Designing a minibinder against TPRKB

A phenylalanine on a helix, with leucine and valine close by, is the most distinctive residue of this site on TPRKB, an EKC/KEOPS complex subunit from Amphibalanus amphitrite. None of these binders has been made or assayed, so all structures and binding effects are predictions.

Target sequence: MPEPVETTELRVGEEDIPVYIMTFKDVKNVKELKPMLMDGRINAALVSAKKIVSPFQLLVATNIALHNQLDGTMKTKNINSEIIFSLSPGKQISEAFRSFGAGPGDTAVAAVAVSDRSRLEPLCQALQGTAVPPEQLAQLADEQAVIKQYAVTEQELIVGTLEQAVVSRIASRCAT

Starting binder, 68 residues: MKIEVSDENYKVYVIDEDGIITVEVEFNDSDEKKKFEVRIPDGELYSAMIKDNTLYLLTKKGLYPFQL

Backbone model:
């Protein structure tokens, strides 16, 4: 298993669910990875790094997705797609995948696996790129694209951080 | 409702009784304990997470940070 992998446990109901996050840069073959994601050979969420400012952003979306799974209220087919959907401030599933899912032109991506670290192994074997610490997500992101995607205001950036504004948008989308 | 969350520094219990949320904090490296009440103006408590000495209480209407 290549490093670095960020490991966190999320409390979902009465269980602690481990979540594993990897980040990759200089990725050359997202186009070849997409069929493997679609047919389940890779059992992880693969997200464009363009609009991800931190591992915590991924964890908040993962927390929402896991609670939707527990409650039987998921809108998408599986936990990986639900994580991607939960990143989006909008309610349209296709727009969430277009905006946050790894696309063929992406050279930096993040991967999220829940419950089982070995779910990352097929991705690590197939991906042509460099694993970097997930803390590097802040440097890989396009901050202006993030601000636009989440409609972050100047006032929010005065009173807090971009990360705080983004996770607040992710958390509050359920009020919809 | 009672949510238990922990990390390498803290074990935190979040108890929601009739909209009054009590937070109990146990420090992993100390016998020190903290207990405080908070009010969340909107929504039901959904989840809790710890990051960087901060407890985040998540509701369907927002995210509320509290320093530990």
């Amino acid at each position: 298993m290549p490093e670095p992998v960020e490991t966190t446990e999320l409390r979902v109901g009465e269980e602690d669910i481990p979540v594993y996050i990897m980040t990759f840069k200089d990725v050359k073959n997202v186009k070849e990875l997409k069929p493997m994601l679609m047919d389940g050979r890779i059992n992880a969420a693969l997200v464009s790094a363009k609009k991800i400012v931190s591992p915590f952003q991924l964890l908040v979306a993962t927390n929402i997705a896991l609670h939707n799974q527990l409650d039987g209220t998921m809108k998408t087919k599986n936990i990986n797609s639900e994580i991607i959907f939960s990143l989006s401030p909008g309610k349209q599933i296709s727009e969430a995948f277009r905006s946050f899912g790894a696309g063929p032109g992406d050279t930096a991506v993040a991967a999220v696996a829940v419950s089982d670290r070995s779910r990352l192994e097929p991705l690590c074997q197939a991906l042509q790129g460099t694993a970097v610490p997930p803390e590097q997500l802040a440097q890989l992101a396009d901050e202006q694209a993030v601000i636009k995607q989440y409609a972050v205001t100047e006032q929010e950036l005065i009173v807090g951080t971009l990360e705080q504004a983004v996770v607040s948008r992710i958390a509050s989308r359920c009020a919809t | 409702m009672k949510i238990e969350v922990s990390d390498e520094n803290y074990k935190v219990y979040v108890i929601d009784e009739d909209g009054i949320i009590t937070v109990e904090v146990e420090f992993n490296d100390s016998d020190e304990k903290k207990k405080f009440e908070v009010r969340i103006p909107d929504g039901e408590l959904y989840s809790a997470m710890i990051k960087d000495n901060t407890l985040y209480l998540l509701t369907k209407k927002g995210l509320y940070p509290f320093q530990l």

Each design mutates the running best, initially the starting binder, which has no reliable pose and thus no assignable contacts. Mutated residues are always the binder's.

The first design puts leucine in place of Ser47, on the fifth strand. Predicted binding is weaker. No dependable pose emerges, so contacts cannot explain the loss.

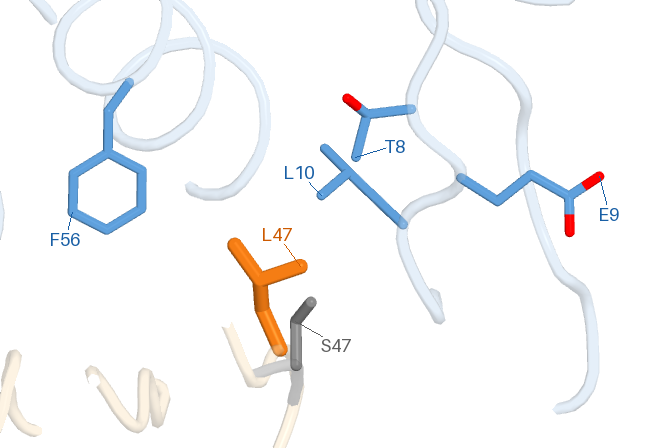
Leucine in place of Ser47 near target Thr8, Glu9, Leu10 and Phe56, with the old side chain gray, the new orange and the target blue. These views use one predicted model apiece and draw its polar contacts as dashes; only those that persist from model to model count as bonds in the text.

Next comes leucine in place of Lys51, on the same strand. This is predicted to be damaging, and the binder's position stays uncertain.

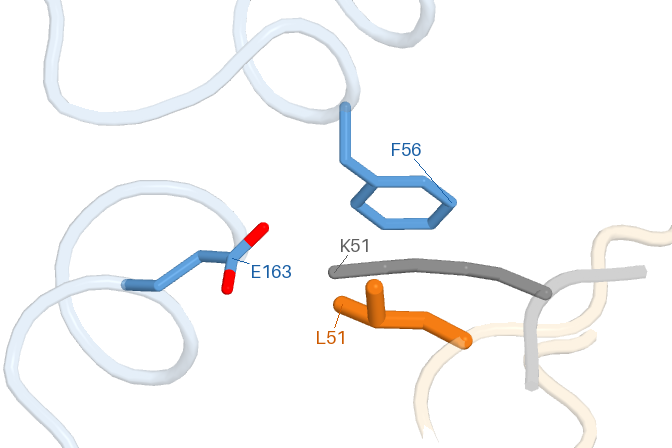
Leucine in place of Lys51, with target Phe56 and Glu163.

Phenylalanine in place of Met49 swaps a flexible side chain for a rigid ring. The mutation is expected to reduce affinity and yields no clear binding mode.

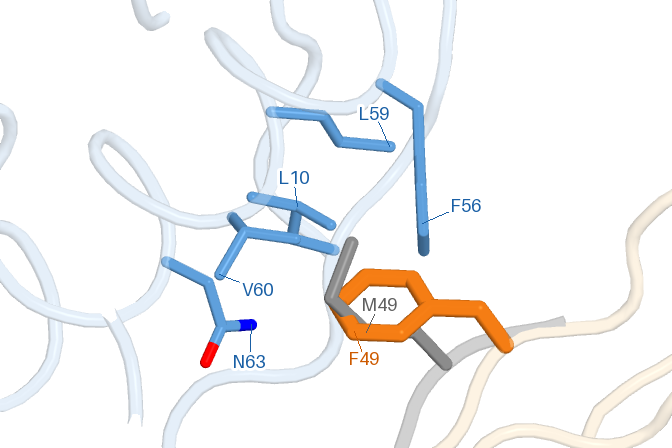
Phenylalanine in place of Met49, with target Leu10, Phe56, Leu59, Val60 and Asn63.

With valine in place of Lys51, predicted binding is weaker. Valine generally suits strands, but like leucine it fails to settle the binder.

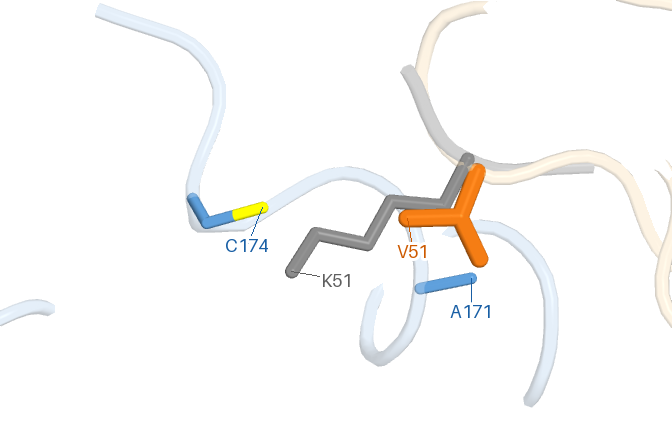
Valine in place of Lys51, with target Ala171 and Cys174.

On the sixth strand, leucine in place of Tyr56 removes a ring and its hydroxyl. The modelled interface deteriorates, with no trustworthy pose to show why.

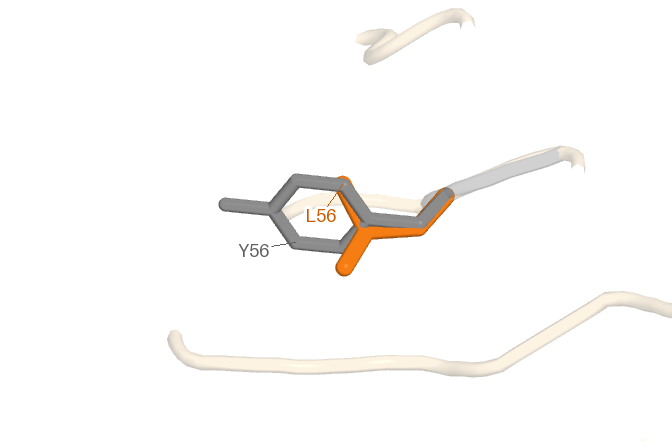
Leucine in place of Tyr56, with no target residue near enough to draw.

Another design combines aspartate in place of Glu4, isoleucine in place of Ala48, phenylalanine in place of Tyr56 and isoleucine in place of Leu63. The set is predicted to be damaging. The pose remains unresolved, and no single mutation can be blamed.

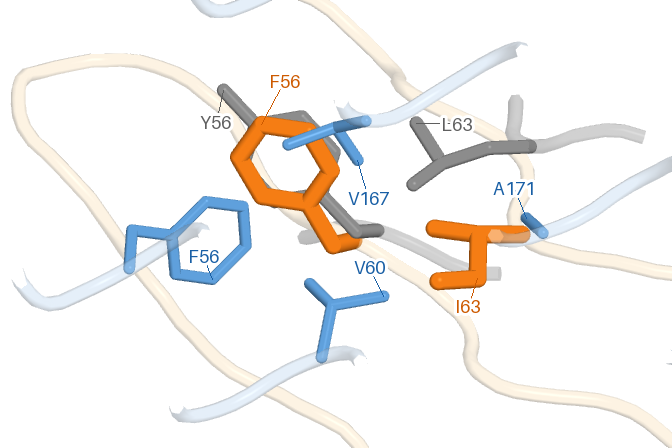
Isoleucine in place of Leu63 and phenylalanine in place of Tyr56, with target Phe56, Val60, Val167 and Ala171.

Serine in place of Lys60 removes a charge from a loop. It is predicted to be tolerated, leaving binding about the same. The serine only grazes target Ala175 and is not carried forward.

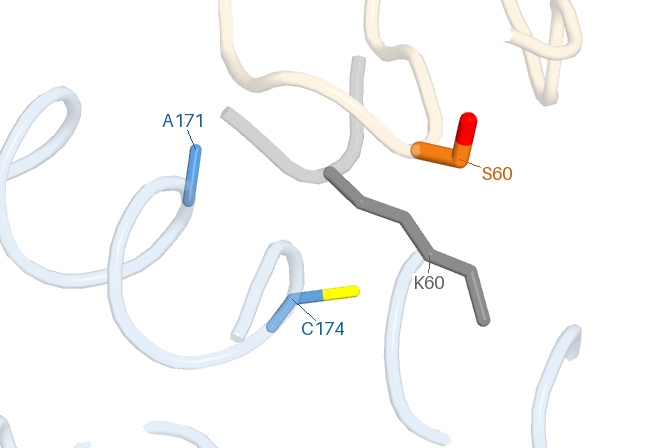
Serine in place of Lys60, with target Ala171 and Cys174.

Rings enter together with histidine in place of both Ser47 and Lys51, tyrosine in place of Thr59 and phenylalanine in place of Lys60. Predicted binding is weaker, and there is no firm pose to interpret.

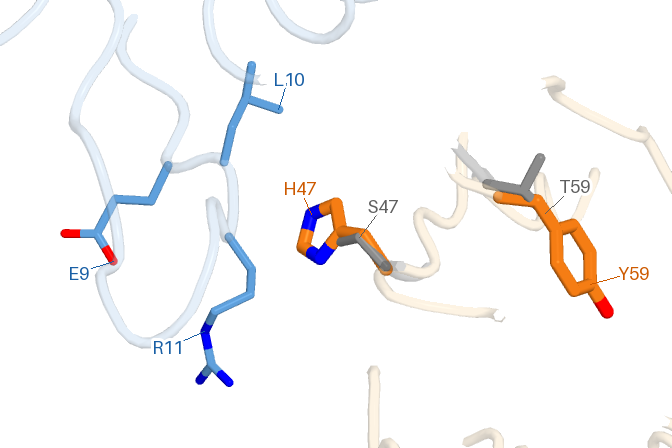
Histidine in place of Ser47 and tyrosine in place of Thr59, with target Glu9, Leu10 and Arg11.

Phenylalanine in place of Lys51 is then tried alone. It is expected to reduce affinity. None of the hydrophobic replacements here anchors the starting binder, which remains the running best.

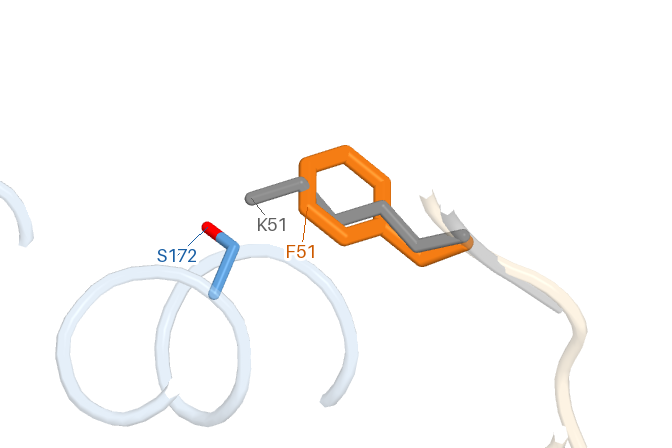
Phenylalanine in place of Lys51, with target Ser172.

Arginine in place of Tyr46 adds a positive charge to the fifth strand. Predicted binding is far stronger, and this design becomes the running best. The binder now has a defined pose, in which Arg46 forms a salt bridge with target Asp71, hydrogen-bonds to Asn68, and lies against His67 while hydrogen-bonding to it through its own backbone. A long, charged side chain probably fixes the binder at this polar patch in a way tyrosine cannot.

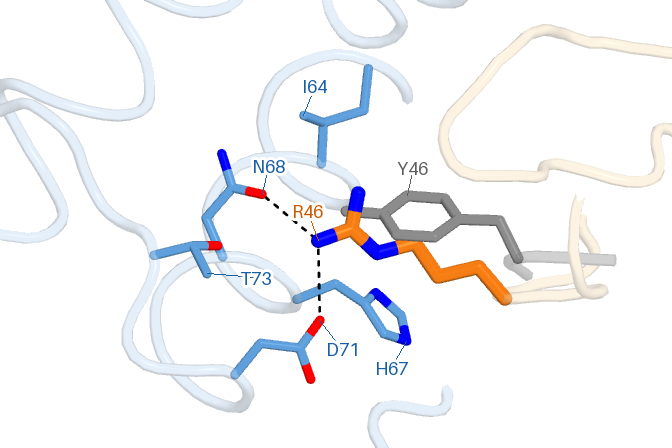
Arginine in place of Tyr46, with target His67, Asn68 and Asp71.

The following design has serine in place of Glu4, leucine in place of both Asn28 and Met49, and valine in place of Leu63. Glu4 brushes target Arg11, and Asn28 has no consistent contact. Met49 packs against target Phe56, Leu59, Val60 and Asn63, and Leu63 against Val167 and Ala171. The modelled interface deteriorates sharply. The pose is lost, and the responsible mutation cannot be singled out.

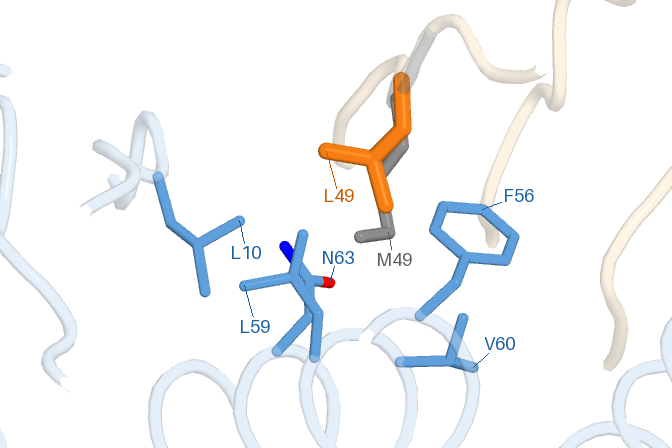
Leucine in place of Met49, with target Leu10, Phe56, Leu59, Val60 and Asn63.

Serine in place of Lys51 shortens a residue that rests on target Phe56 and forms a salt bridge with Glu163. This is predicted to be severely damaging. No reliable pose survives, plausibly because serine gives up the charge and is also too small to cover the ring.

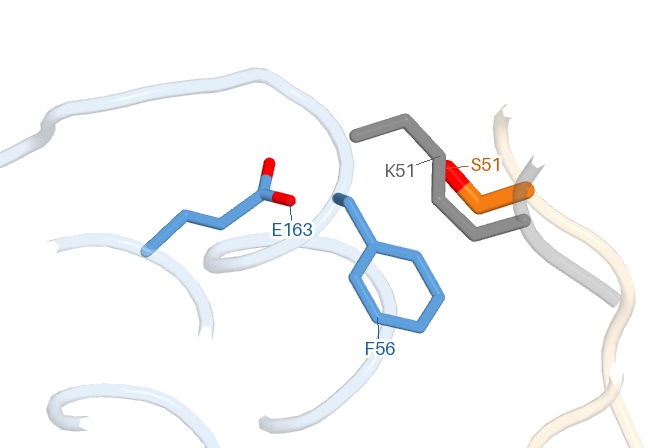
Serine in place of Lys51, with target Phe56 and Glu163.

Next are phenylalanine in place of Ile3, tyrosine in place of Arg46, methionine in place of Ile50 and lysine in place of Leu63. Ile3 and Ile50 lightly touch target Arg11 and Phe56 respectively, Arg46 holds the patch around Asp71, and Leu63 meets Val167 and Ala171. Predicted binding is far weaker, and the pose dissolves. Losing the arginine is a likely cause, though a lysine facing hydrophobic residues may contribute.

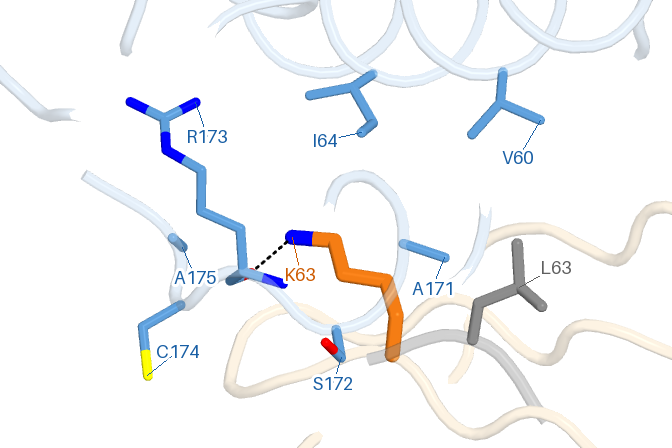
Lysine in place of Leu63, with target Val60, Ile64 and Ala171.

Asparagine in place of Asp52 neutralizes a loop residue with no lasting target contact. The mutation is expected to reduce affinity. Asparagine makes no steady contact either, while binder Met49 trades target Leu59 for Leu10, which does not clearly explain the loss.

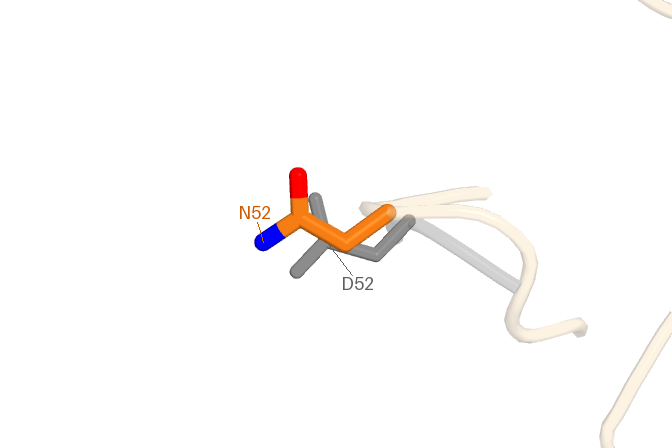
Asparagine in place of Asp52, with no target residue near enough to draw.

Glutamate in place of Met49 alters the side chain lying against target Phe56, Leu59, Val60 and Asn63. The modelled interface deteriorates greatly, leaving no credible pose. Burying a carboxylate on this mostly hydrophobic surface probably costs it water without supplying a partner charge.

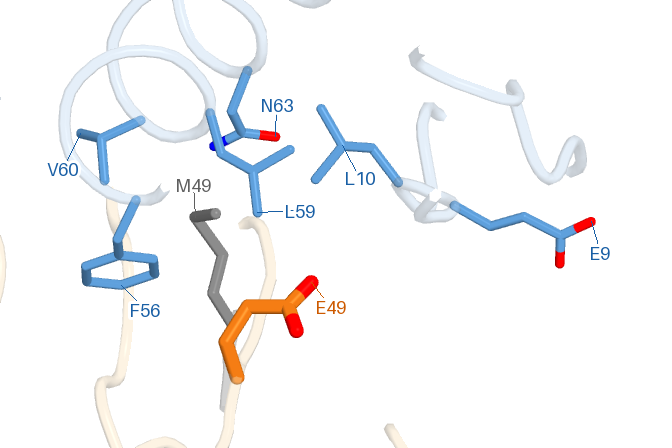
Glutamate in place of Met49, with target Leu10, Phe56, Leu59, Val60 and Asn63.

Valine in place of Leu63, now alone, trims the seventh-strand residue that packs against target Val167 and Ala171. It is predicted to be advantageous and joins Arg46 in the running best. Valine touches target Val60, Ile64, Val167 and Ser168 only lightly, but binder Tyr56 gains packing with Val167, Leu58 with target Asn63, and Arg46 a hydrogen bond to the His67 backbone. The smaller side chain may let its neighbors settle closer to the helices.

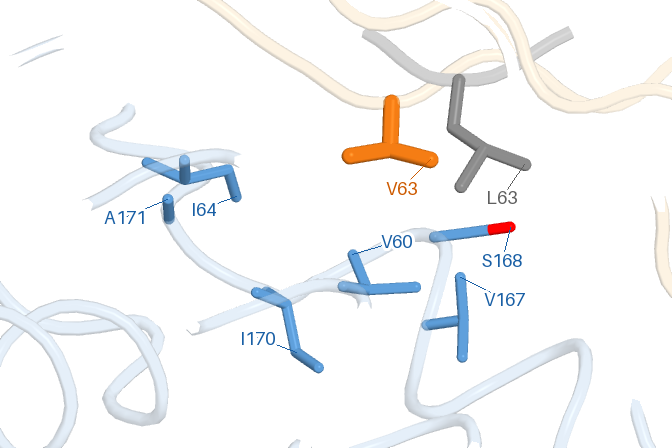
Valine in place of Leu63, with target Val60, Ile64, Val167 and Ser168.

A further design has asparagine in place of Ser47, leucine in place of Met49, threonine in place of Lys51 and asparagine in place of Asp52. Ser47 hydrogen-bonds to target Asn63, Met49 covers the patch around Phe56, Lys51 meets Phe56 and Glu163, and Asp52 now sits near the like charge of Glu163. Together the mutations are expected to enhance affinity, and all are kept.

The pose shifts. Asn47 retains the bond to target Asn63, adds one to the Arg11 backbone, and packs against both residues and Leu10. Leu49 contacts target Leu10, Phe56 and Leu59. Thr51 stays on Phe56 without a salt bridge, and Asn52 just reaches Glu163. Binder Lys2 gains a backbone hydrogen bond to Arg11, and Tyr56 packs against and hydrogen-bonds to Gln164, while Arg46 loses its hydrogen bonds to His67 and Asn68. A better grip on the target's strand and relief of charge repulsion may outweigh those losses, but no mutation can take the credit alone.

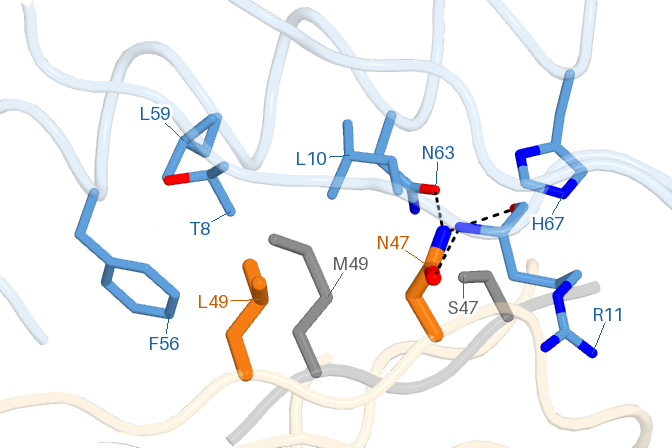
Leucine in place of Met49 and asparagine in place of Ser47, with target Leu10, Arg11, Phe56, Leu59 and Asn63.

This design is the best overall, with a confidently modelled interface and far stronger predicted binding than the start.

Final binder: MKIEVSDENYKVYVIDEDGIITVEVEFNDSDEKKKFEVRIPDGELRNALITNNTLYLLTKKGVYPFQL

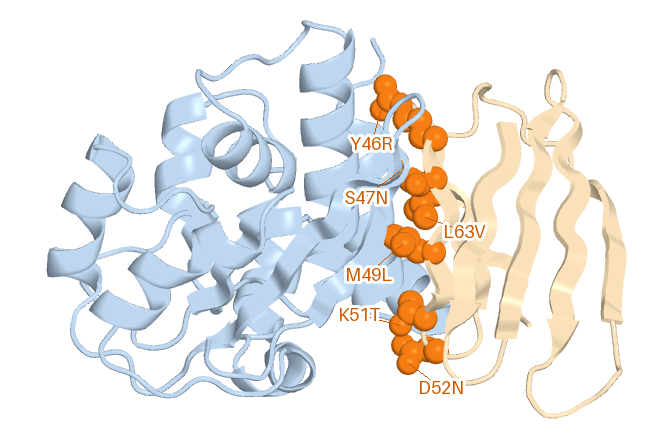
The final complex, with the target pale blue, the binder pale orange and side chains that differ from the start as orange spheres.

The predictions favor, above all, arginine at binder position 46, pairing with target Asp71 and lying against His67. They also favor an aliphatic residue at 49 for the patch around target Phe56 and Leu59, and a compact valine at 63 against Val167, Ser168 and Ala171. Position 51 appears to need enough side chain to cover Phe56, whether lysine or, alongside its companion mutations, threonine. A small polar residue at 47 bonds to target Asn63, and asparagine there also reaches Arg11, as do the binder's first three residues. Binder Tyr56 against target Phe56 and Gln164, and Leu58 against Asn63, complete the interface.

The predictions argue against a negative charge at 49, serine at 51 and a return to tyrosine at 46. Added hydrophobic bulk does not rescue a binder lacking a pose. Context also matters: asparagine at 52 is predicted to be damaging alone, yet belongs to the best combination.